# Mutational analysis of a minibinder against a galactitol-specific enzyme IIB

The target was the galactitol-specific phosphotransferase enzyme IIB component from Anaerostipes.

Target sequence: MNRLINAMVACGSGIATSTVAAGNIQEIFDELGVRVQLTKCSISDIPANSDGMDIIFVTNNYRGEVPCPIINVTSFITGIKKDKTIEKIKETILDILKN

Starting binder sequence: SNERARLAAIYKKRFFSLIKEQVEVVDDDAEAERAMDKIGAVLKLMESVMSDKQMTRALREGKALAAKGLKEHAARKAASGGHN

Here is the predicted structure of the unmutated complex.
């Protein structure tokens, strides 16, 4: 299976948080053997750029409507409940690939 | 004035406080999620006033604080659950 997943990592404003989050997310895709195109964006870019995304990762509780799954990954910044976030991401990726 | 530096210190203290709060409620999914949302909000504030170097340092310190807090929380939980 060679389907490329288009993913957005959206953080408040800084490169530090997006870098930490993106690293953890890439590791999950690598572990699953799933190809991904990760695009780092600000949260304000979500409305304009969510079309064409298979999944969106955010470091806050984004309230806008998006046409794809959206997952809060603040746990990667803190390390608190990181395993639950990893599990949710894996389940969501596998779901996306089934459809 | 050094208003940016003053705000950075305030937001960093708030970040650490919220990490401690999330550790204390880690076993309550609803409360842990609310704490995580607050942490996300303060991270945005920190990024608006901190350099990348300050932010990287604050994140490292926060992660260490979380790890220590989780270890202590687990120890307290094991001690209270170890009765006969």
């Amino acid at each position: 299976m060679n389907r490329l997943i288009n993913a957005m990592v959206a953080c408040g404003s800084g490169i530090a948080t997006s870098t930490v989050a993106a690293g953890n997310i890439q590791e999950i895709f690598d572990e699953l053997g799933v190809r991904v195109q990760l695009t780092k964006c600000s949260i304000s870019d979500i409305p304009a750029n969510s079309d064409g995304m298979d999944i969106i990762f955010v470091t806050n509780n984004y309230r806008g409507e998006v046409p794809c799954p959206i997952i809060n990954v603040t746990s990667f910044i803190t390390g608190i409940k990181k395993d639950k976030t990893i599990e949710k991401i894996k389940e969501t990726i596998l779901d996306i690939l089934k459809n | 004035s050094n208003e940016r530096a003053r705000l950075a210190a305030i937001y960093k203290k708030r970040f650490f406080s919220l990490i401690k709060e999330q550790v204390e409620v880690v076993d309550d999914d609803a409360e842990a999620e609310r704490a995580m949302d607050k942490i996300g909000a303060v991270l945005k504030l920190m990024e608006s006033v901190m350099s990348d170097k300050q932010m990287t340092r604050a994140l490292r310190e926060g992660k260490a604080l979380a790890a220590k807090g989780l270890k202590e929380h687990a120890a307290r939980k094991a001690a209270s659950g170890g009765h006969n």

All structures and effects on binding described here were predicted by computation, and none was measured in the laboratory.

## The middle of binder helix 2

The first candidate carried K44V, and predicted affinity rose sharply over the starting design. The lysine, in helix 2, had only grazed target G12, and the valine lay just within reach of target I43 and N60. Farther along the binder, D52 gained a hydrogen bond to the backbone of target I15. Such light contacts do not fully explain so large a gain, although a compact, uncharged side chain may suit this spot better than a long cationic one with no charge partner. K44V became the incumbent.

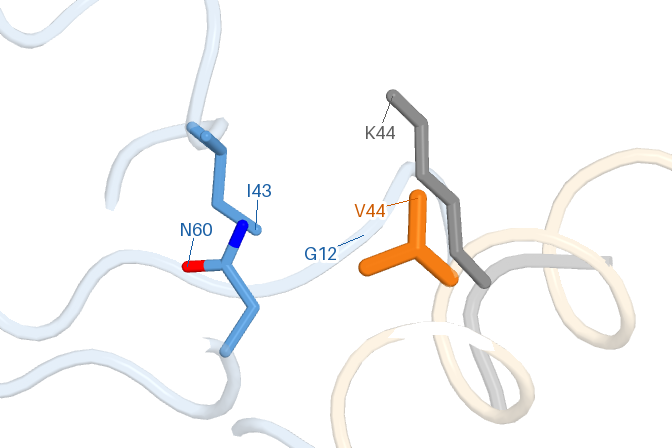
Binder mutation K44V beside target G12, I43 and N60, with the old side chain in gray, the new one in orange and target residues in blue. Dashes in these pictures mark polar contacts in a single prediction; the description keeps to bonds found in a majority of the models.

Adding G40H was predicted to impair binding severely. The glycine had lightly touched target T59, N60 and T74. The histidine packed against N60, but binder I39 lost its contact with target T74, and binder E47 lost its hydrogen bonding with target S13. The ring probably needed more room than was available and disturbed the helix on either side. The glycine was kept.

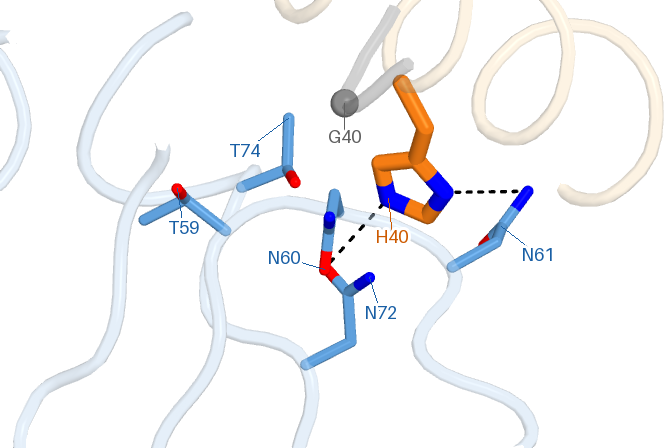
Binder mutation G40H with target T59, N60, N61, N72 and T74.

M36R was expected to help, and it joined K44V in the incumbent. The methionine had rested against target N72, T74 and S75, and the arginine retained N72 and T74. Elsewhere, binder E47 gained packing against target G14 and lost a hydrogen bond to the backbone of target S13, while binder K63 came near the like-charged target K82. Arginine formed no salt bridge, so the contacts give no clear cause. Its flexible stem and polar tip may simply match this polar surface better.

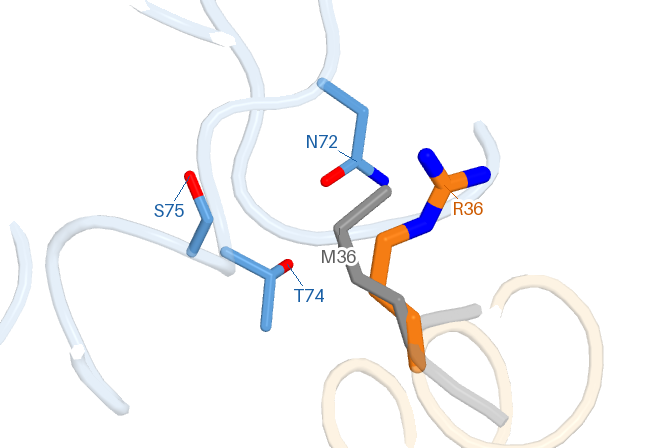
Binder mutation M36R with target N72, T74 and S75.

With D37L, predicted affinity fell. The aspartate side chain had packed against target N61 and hydrogen-bonded to it. Leucine preserved the packing but could bond to N61 only through its backbone. Binder R36 gained a hydrogen bond to target N72, whereas binder E47 and D52 lost packing against target G14 and I15, respectively. The amide of N61 appeared to prefer a polar partner, and D37 stayed.

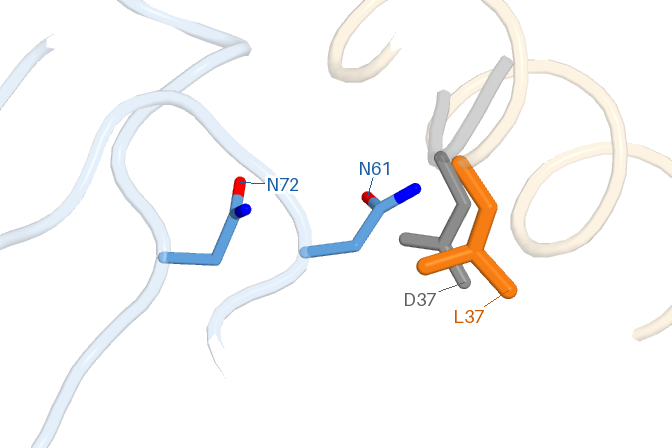
Binder mutation D37L beside target N61 and N72.

The R36W candidate showed a steep fall in predicted affinity and was discarded. Where arginine had lain against target N72 and T74, tryptophan left N72 and contacted T74, S75 and K81. Reaching new residues was therefore not enough. A broad, rigid ring may follow this polar surface less well than a flexible chain.

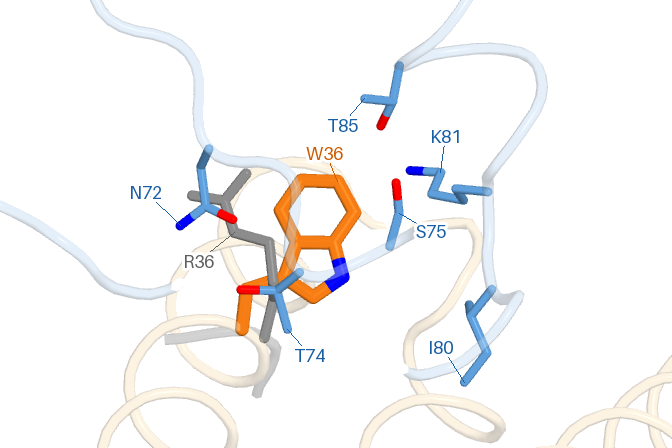
Binder mutation R36W with target residues including N72, T74, S75 and K81.

## The target segment from C11 to T17

E47L, in binder helix 2, was expected to hurt binding badly. The glutamate had hydrogen-bonded to the backbones of target G12 and T17 and to the T17 side chain. It had also packed against target G12 and G14 and bonded to S13 through its own backbone. The leucine could not be placed reliably, so its contacts are unknown. Backbone amides and a threonine hydroxyl make a favorable setting for a carboxylate, which suggests that the mutation removed a polar anchor that a hydrocarbon could not replace. E47 was retained.

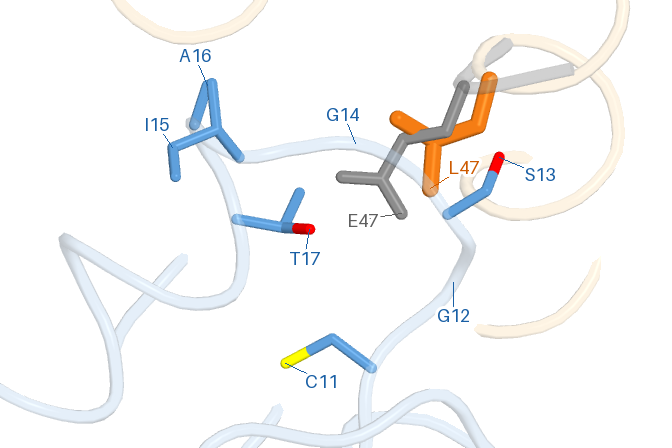
Binder mutation E47L beside the target segment from C11 to T17.

Predicted affinity also dropped sharply with L59K, in binder helix 3. The leucine had packed against target A16, T17 and I77. Lysine still touched I77, and it hydrogen-bonded to T17 and the backbone of A16. However, binder D52 lost its hold on target I15, and binder E47 lost contact with target G14. The new bonds probably did not repay the cost of placing a charge in a largely nonpolar patch. The incumbent remained K44V+M36R.

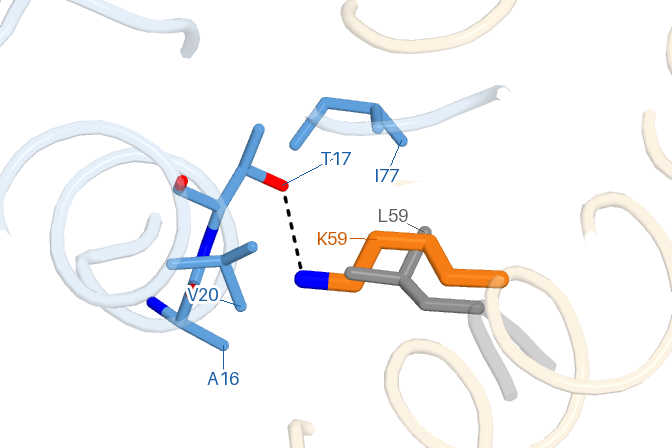
Binder mutation L59K with target A16, T17, V20 and I77.

## Binder helix 2 and the loop before it

D28S was predicted to improve binding. The aspartate, in the loop between binder helices 1 and 2, had made no lasting contact with the target, and the serine only brushed target K81. At a distance, binder V44 settled against target G12 and N60, binder E47 shifted its packing from target G12 and G14 to C11, and binder D52 stopped packing against target I15. The local contacts do not account for the gain, which may have come from a change in the loop's shape or charge. The incumbent became K44V+M36R+D28S.

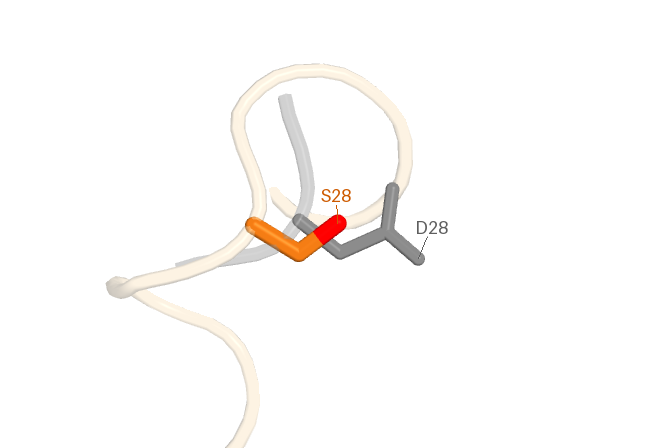
Binder mutation D28S, with no target residue near enough to be drawn.

G40S left predicted affinity essentially unchanged. In place of the glycine's faint contacts, serine packed against target N60 and hydrogen-bonded to target N72 and T74. Binder A32, D37 and M55 also gained contacts, but binder V44 lost its packing against target G12 and N60, so gains and losses may have cancelled. Taken with G40H, this suggested room for a small side chain at position 40 but not for a ring. The mutation was not adopted.

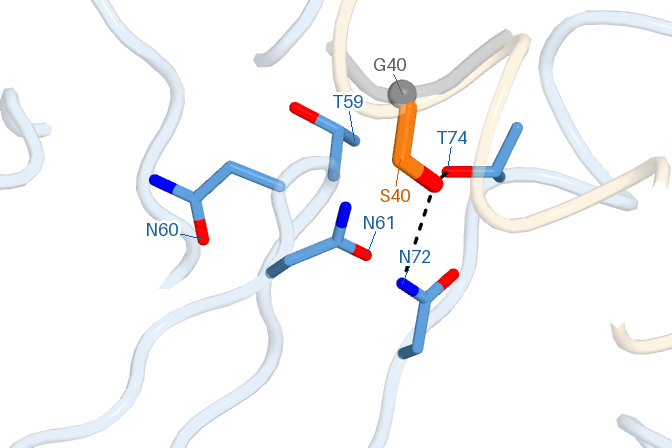
Binder mutation G40S with target T59, N60, N61, N72 and T74.

S48R lowered predicted affinity and was set aside. Both serine and arginine made only glancing contact with target S13. Binder V44 lost its packing, and binder E47 exchanged its contact with target C11 for contacts with G12 and G14. The cause was unclear, although a bulky cation next to E47 could have perturbed the way that glutamate sat against the target.

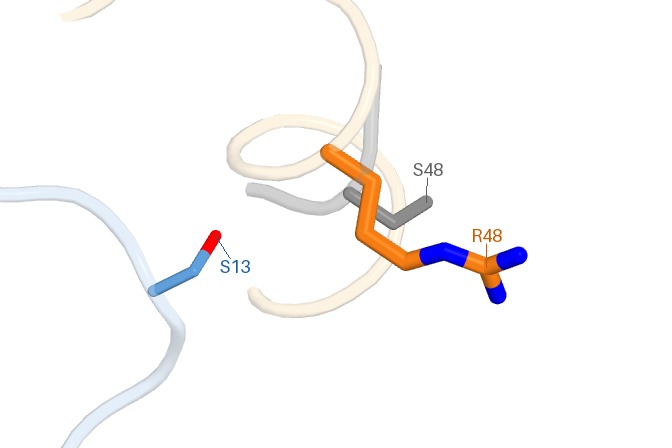
Binder mutation S48R beside target S13.

The A32V mutation was expected neither to help nor to hurt. Alanine had just reached target K81, and valine skimmed target I80 and K81 without packing firmly against either. Binder D29 lost its salt bridge to target K81, and binder L59 lost contact with target I77, with no evident net cost. The added nonpolar bulk seemed to find little to engage, and A32 was kept.

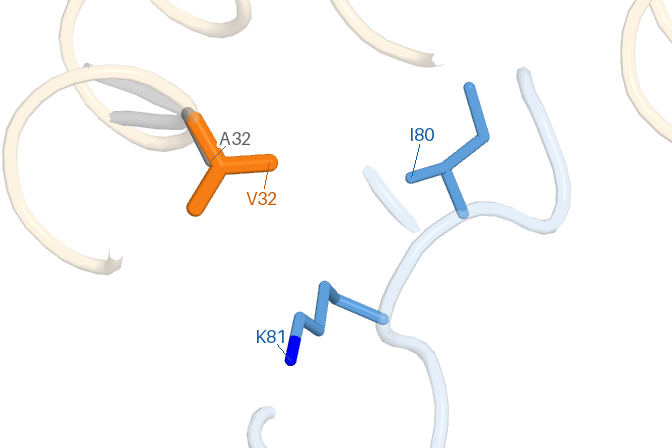
Binder mutation A32V beside target I80 and K81.

## The target surface from N72 to K84

Reversing a charge with R36E was predicted to impair binding. Arginine had spanned target N72 and T74, whereas glutamate reached only T74. Binder V44 and E47 lost packing against target G12 and C11, respectively, although binder M55 and L59 gained contact with target A16. The shorter reach, the negative charge or both could have been responsible. R36 stayed in the incumbent.

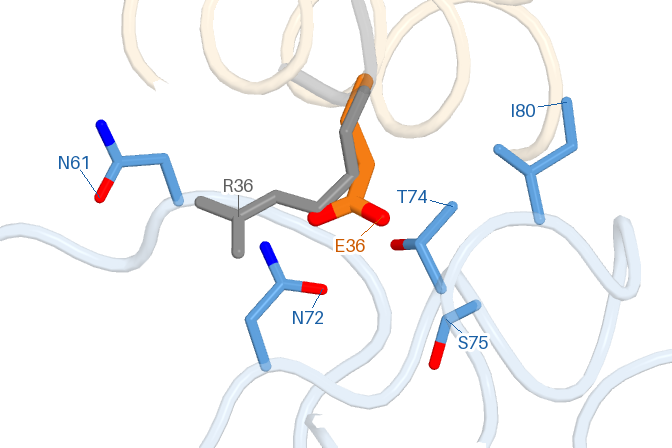
Binder mutation R36E with target N61, N72, T74, S75 and I80.

Predicted affinity fell when I39T was introduced into helix 2. Isoleucine had packed against target T74 and T78, and the smaller threonine held on to T74 alone. Both side chains branch at the beta carbon, so the difference probably lay in isoleucine's greater length and nonpolar surface, which suit the methyl groups of the target threonines. The candidate was dropped.

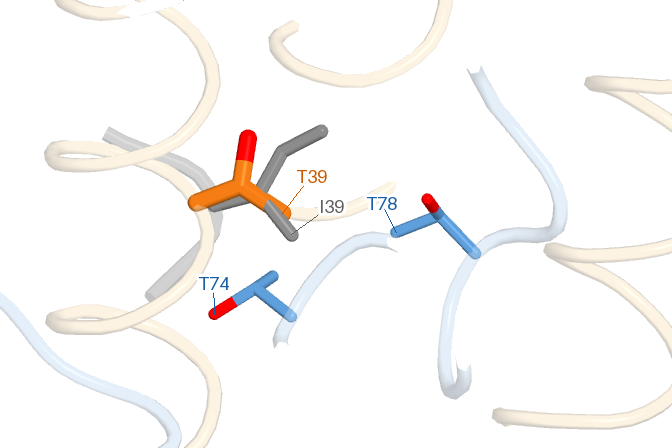
Binder mutation I39T beside target T74 and T78.

D29W, at the start of helix 2, was expected to hurt. The aspartate had formed salt bridges with target K81 and K84, while tryptophan made only marginal contact with K81. Binder V44 also lost its packing. The simplest reading was that these lysines favor an acidic partner and gave the aromatic ring little in exchange. D29 was retained.

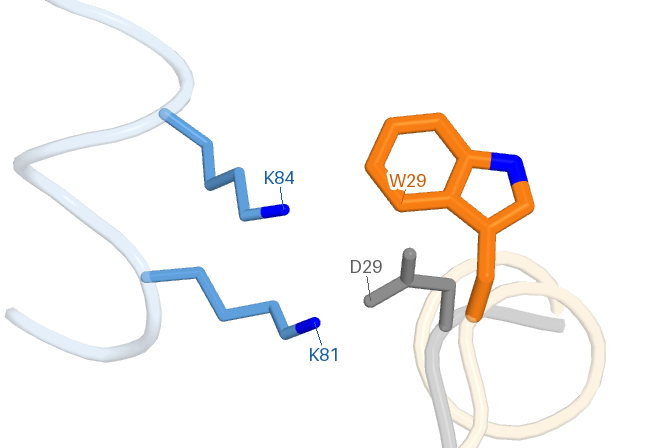
Binder mutation D29W beside target K81 and K84.

For R36H, the fall in predicted affinity was large. Histidine kept the arginine's packing against target N72 and T74 and added a hydrogen bond to the backbone of target S75, so the local contacts do not explain the result. Shifts elsewhere resembled those with R36E, along with a loss of binder V44 packing against target N60. Both rings tried at position 36 fared very poorly, which hints that length and flexibility, perhaps with a positive charge, mattered more than an extra bond. The incumbent stood.

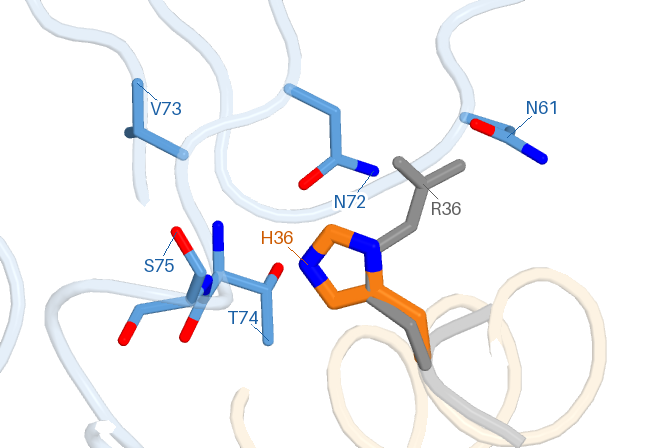
Binder mutation R36H with target N61, N72, V73, T74 and S75.

## The start of binder helix 3

D52S was predicted to impair binding and was not kept. The aspartate had hydrogen-bonded to the backbone of target I15, a residue that serine scarcely reached. Binder E47 rearranged its contacts along the same target segment, and binder V44 lost its packing against target G12 and N60. Serine, shorter and uncharged, probably could not stand in for the carboxylate as a partner for the backbone.

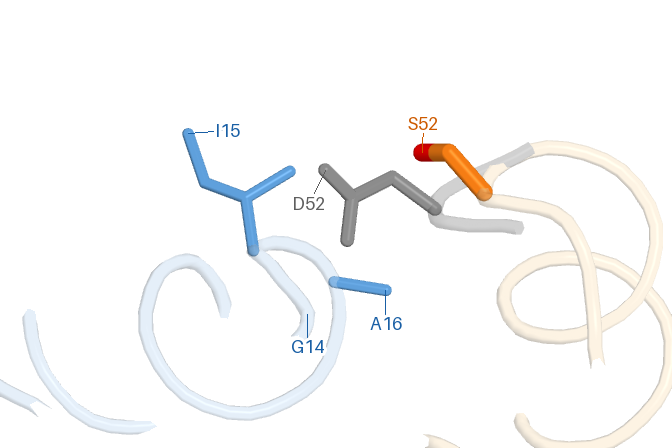
Binder mutation D52S with target G14, I15 and A16.

## The interface as a whole

The best design was K44V+M36R+D28S. Its predicted affinity was far above that of the starting design, and its interface was modelled with confidence.

Final binder sequence: SNERARLAAIYKKRFFSLIKEQVEVVDSDAEAERARDKIGAVLVLMESVMSDKQMTRALREGKALAAKGLKEHAARKAASGGHN

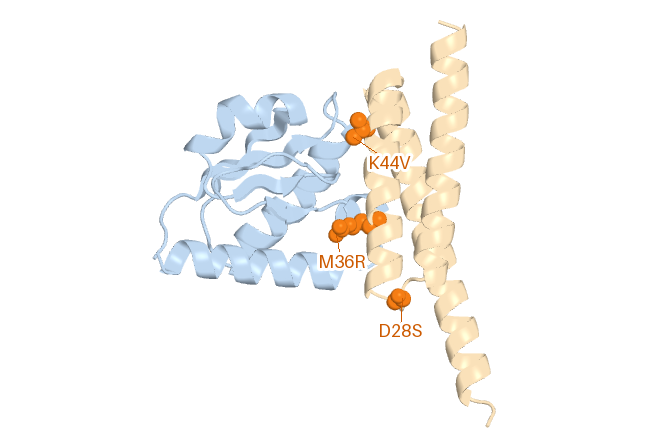
The final complex, with the target in pale blue, the binder in pale orange and the side chains that differ from the start as orange spheres.

The predictions favor a binder that meets the target's polar sites with acidic side chains. Binder E47 appears central, engaging target C11, G12, S13 and T17, with binder D52 bonding to the nearby I15 backbone. Binder D37 supplies a polar partner for target N61, and binder D29 pairs with target K81 and K84.

Nonpolar side chains are favored at binder L59, against target T17 and I77, and at binder I39, against target T74 and T78. Binder L43 also contacts target I77, binder Q22, A66 and L70 surround target I80, and binder V26 meets target K81, although none of these positions was varied. Among the residues tried, the predictions prefer a long, flexible arginine at binder position 36, glycine or serine at 40, a compact valine at 44 and serine at loop position 28.

The changes to avoid in the binder are rings at 36 or 40, an acid at 36, lysine at 44 or 59, arginine at 48, a smaller polar residue at 39, and removal of the carboxylates at 29, 37, 47 and 52. New hydrogen bonds at positions 36, 40 and 59 did not raise predicted affinity, so the size and polarity of a side chain appear to be better guides on this target than the chance to add a bond.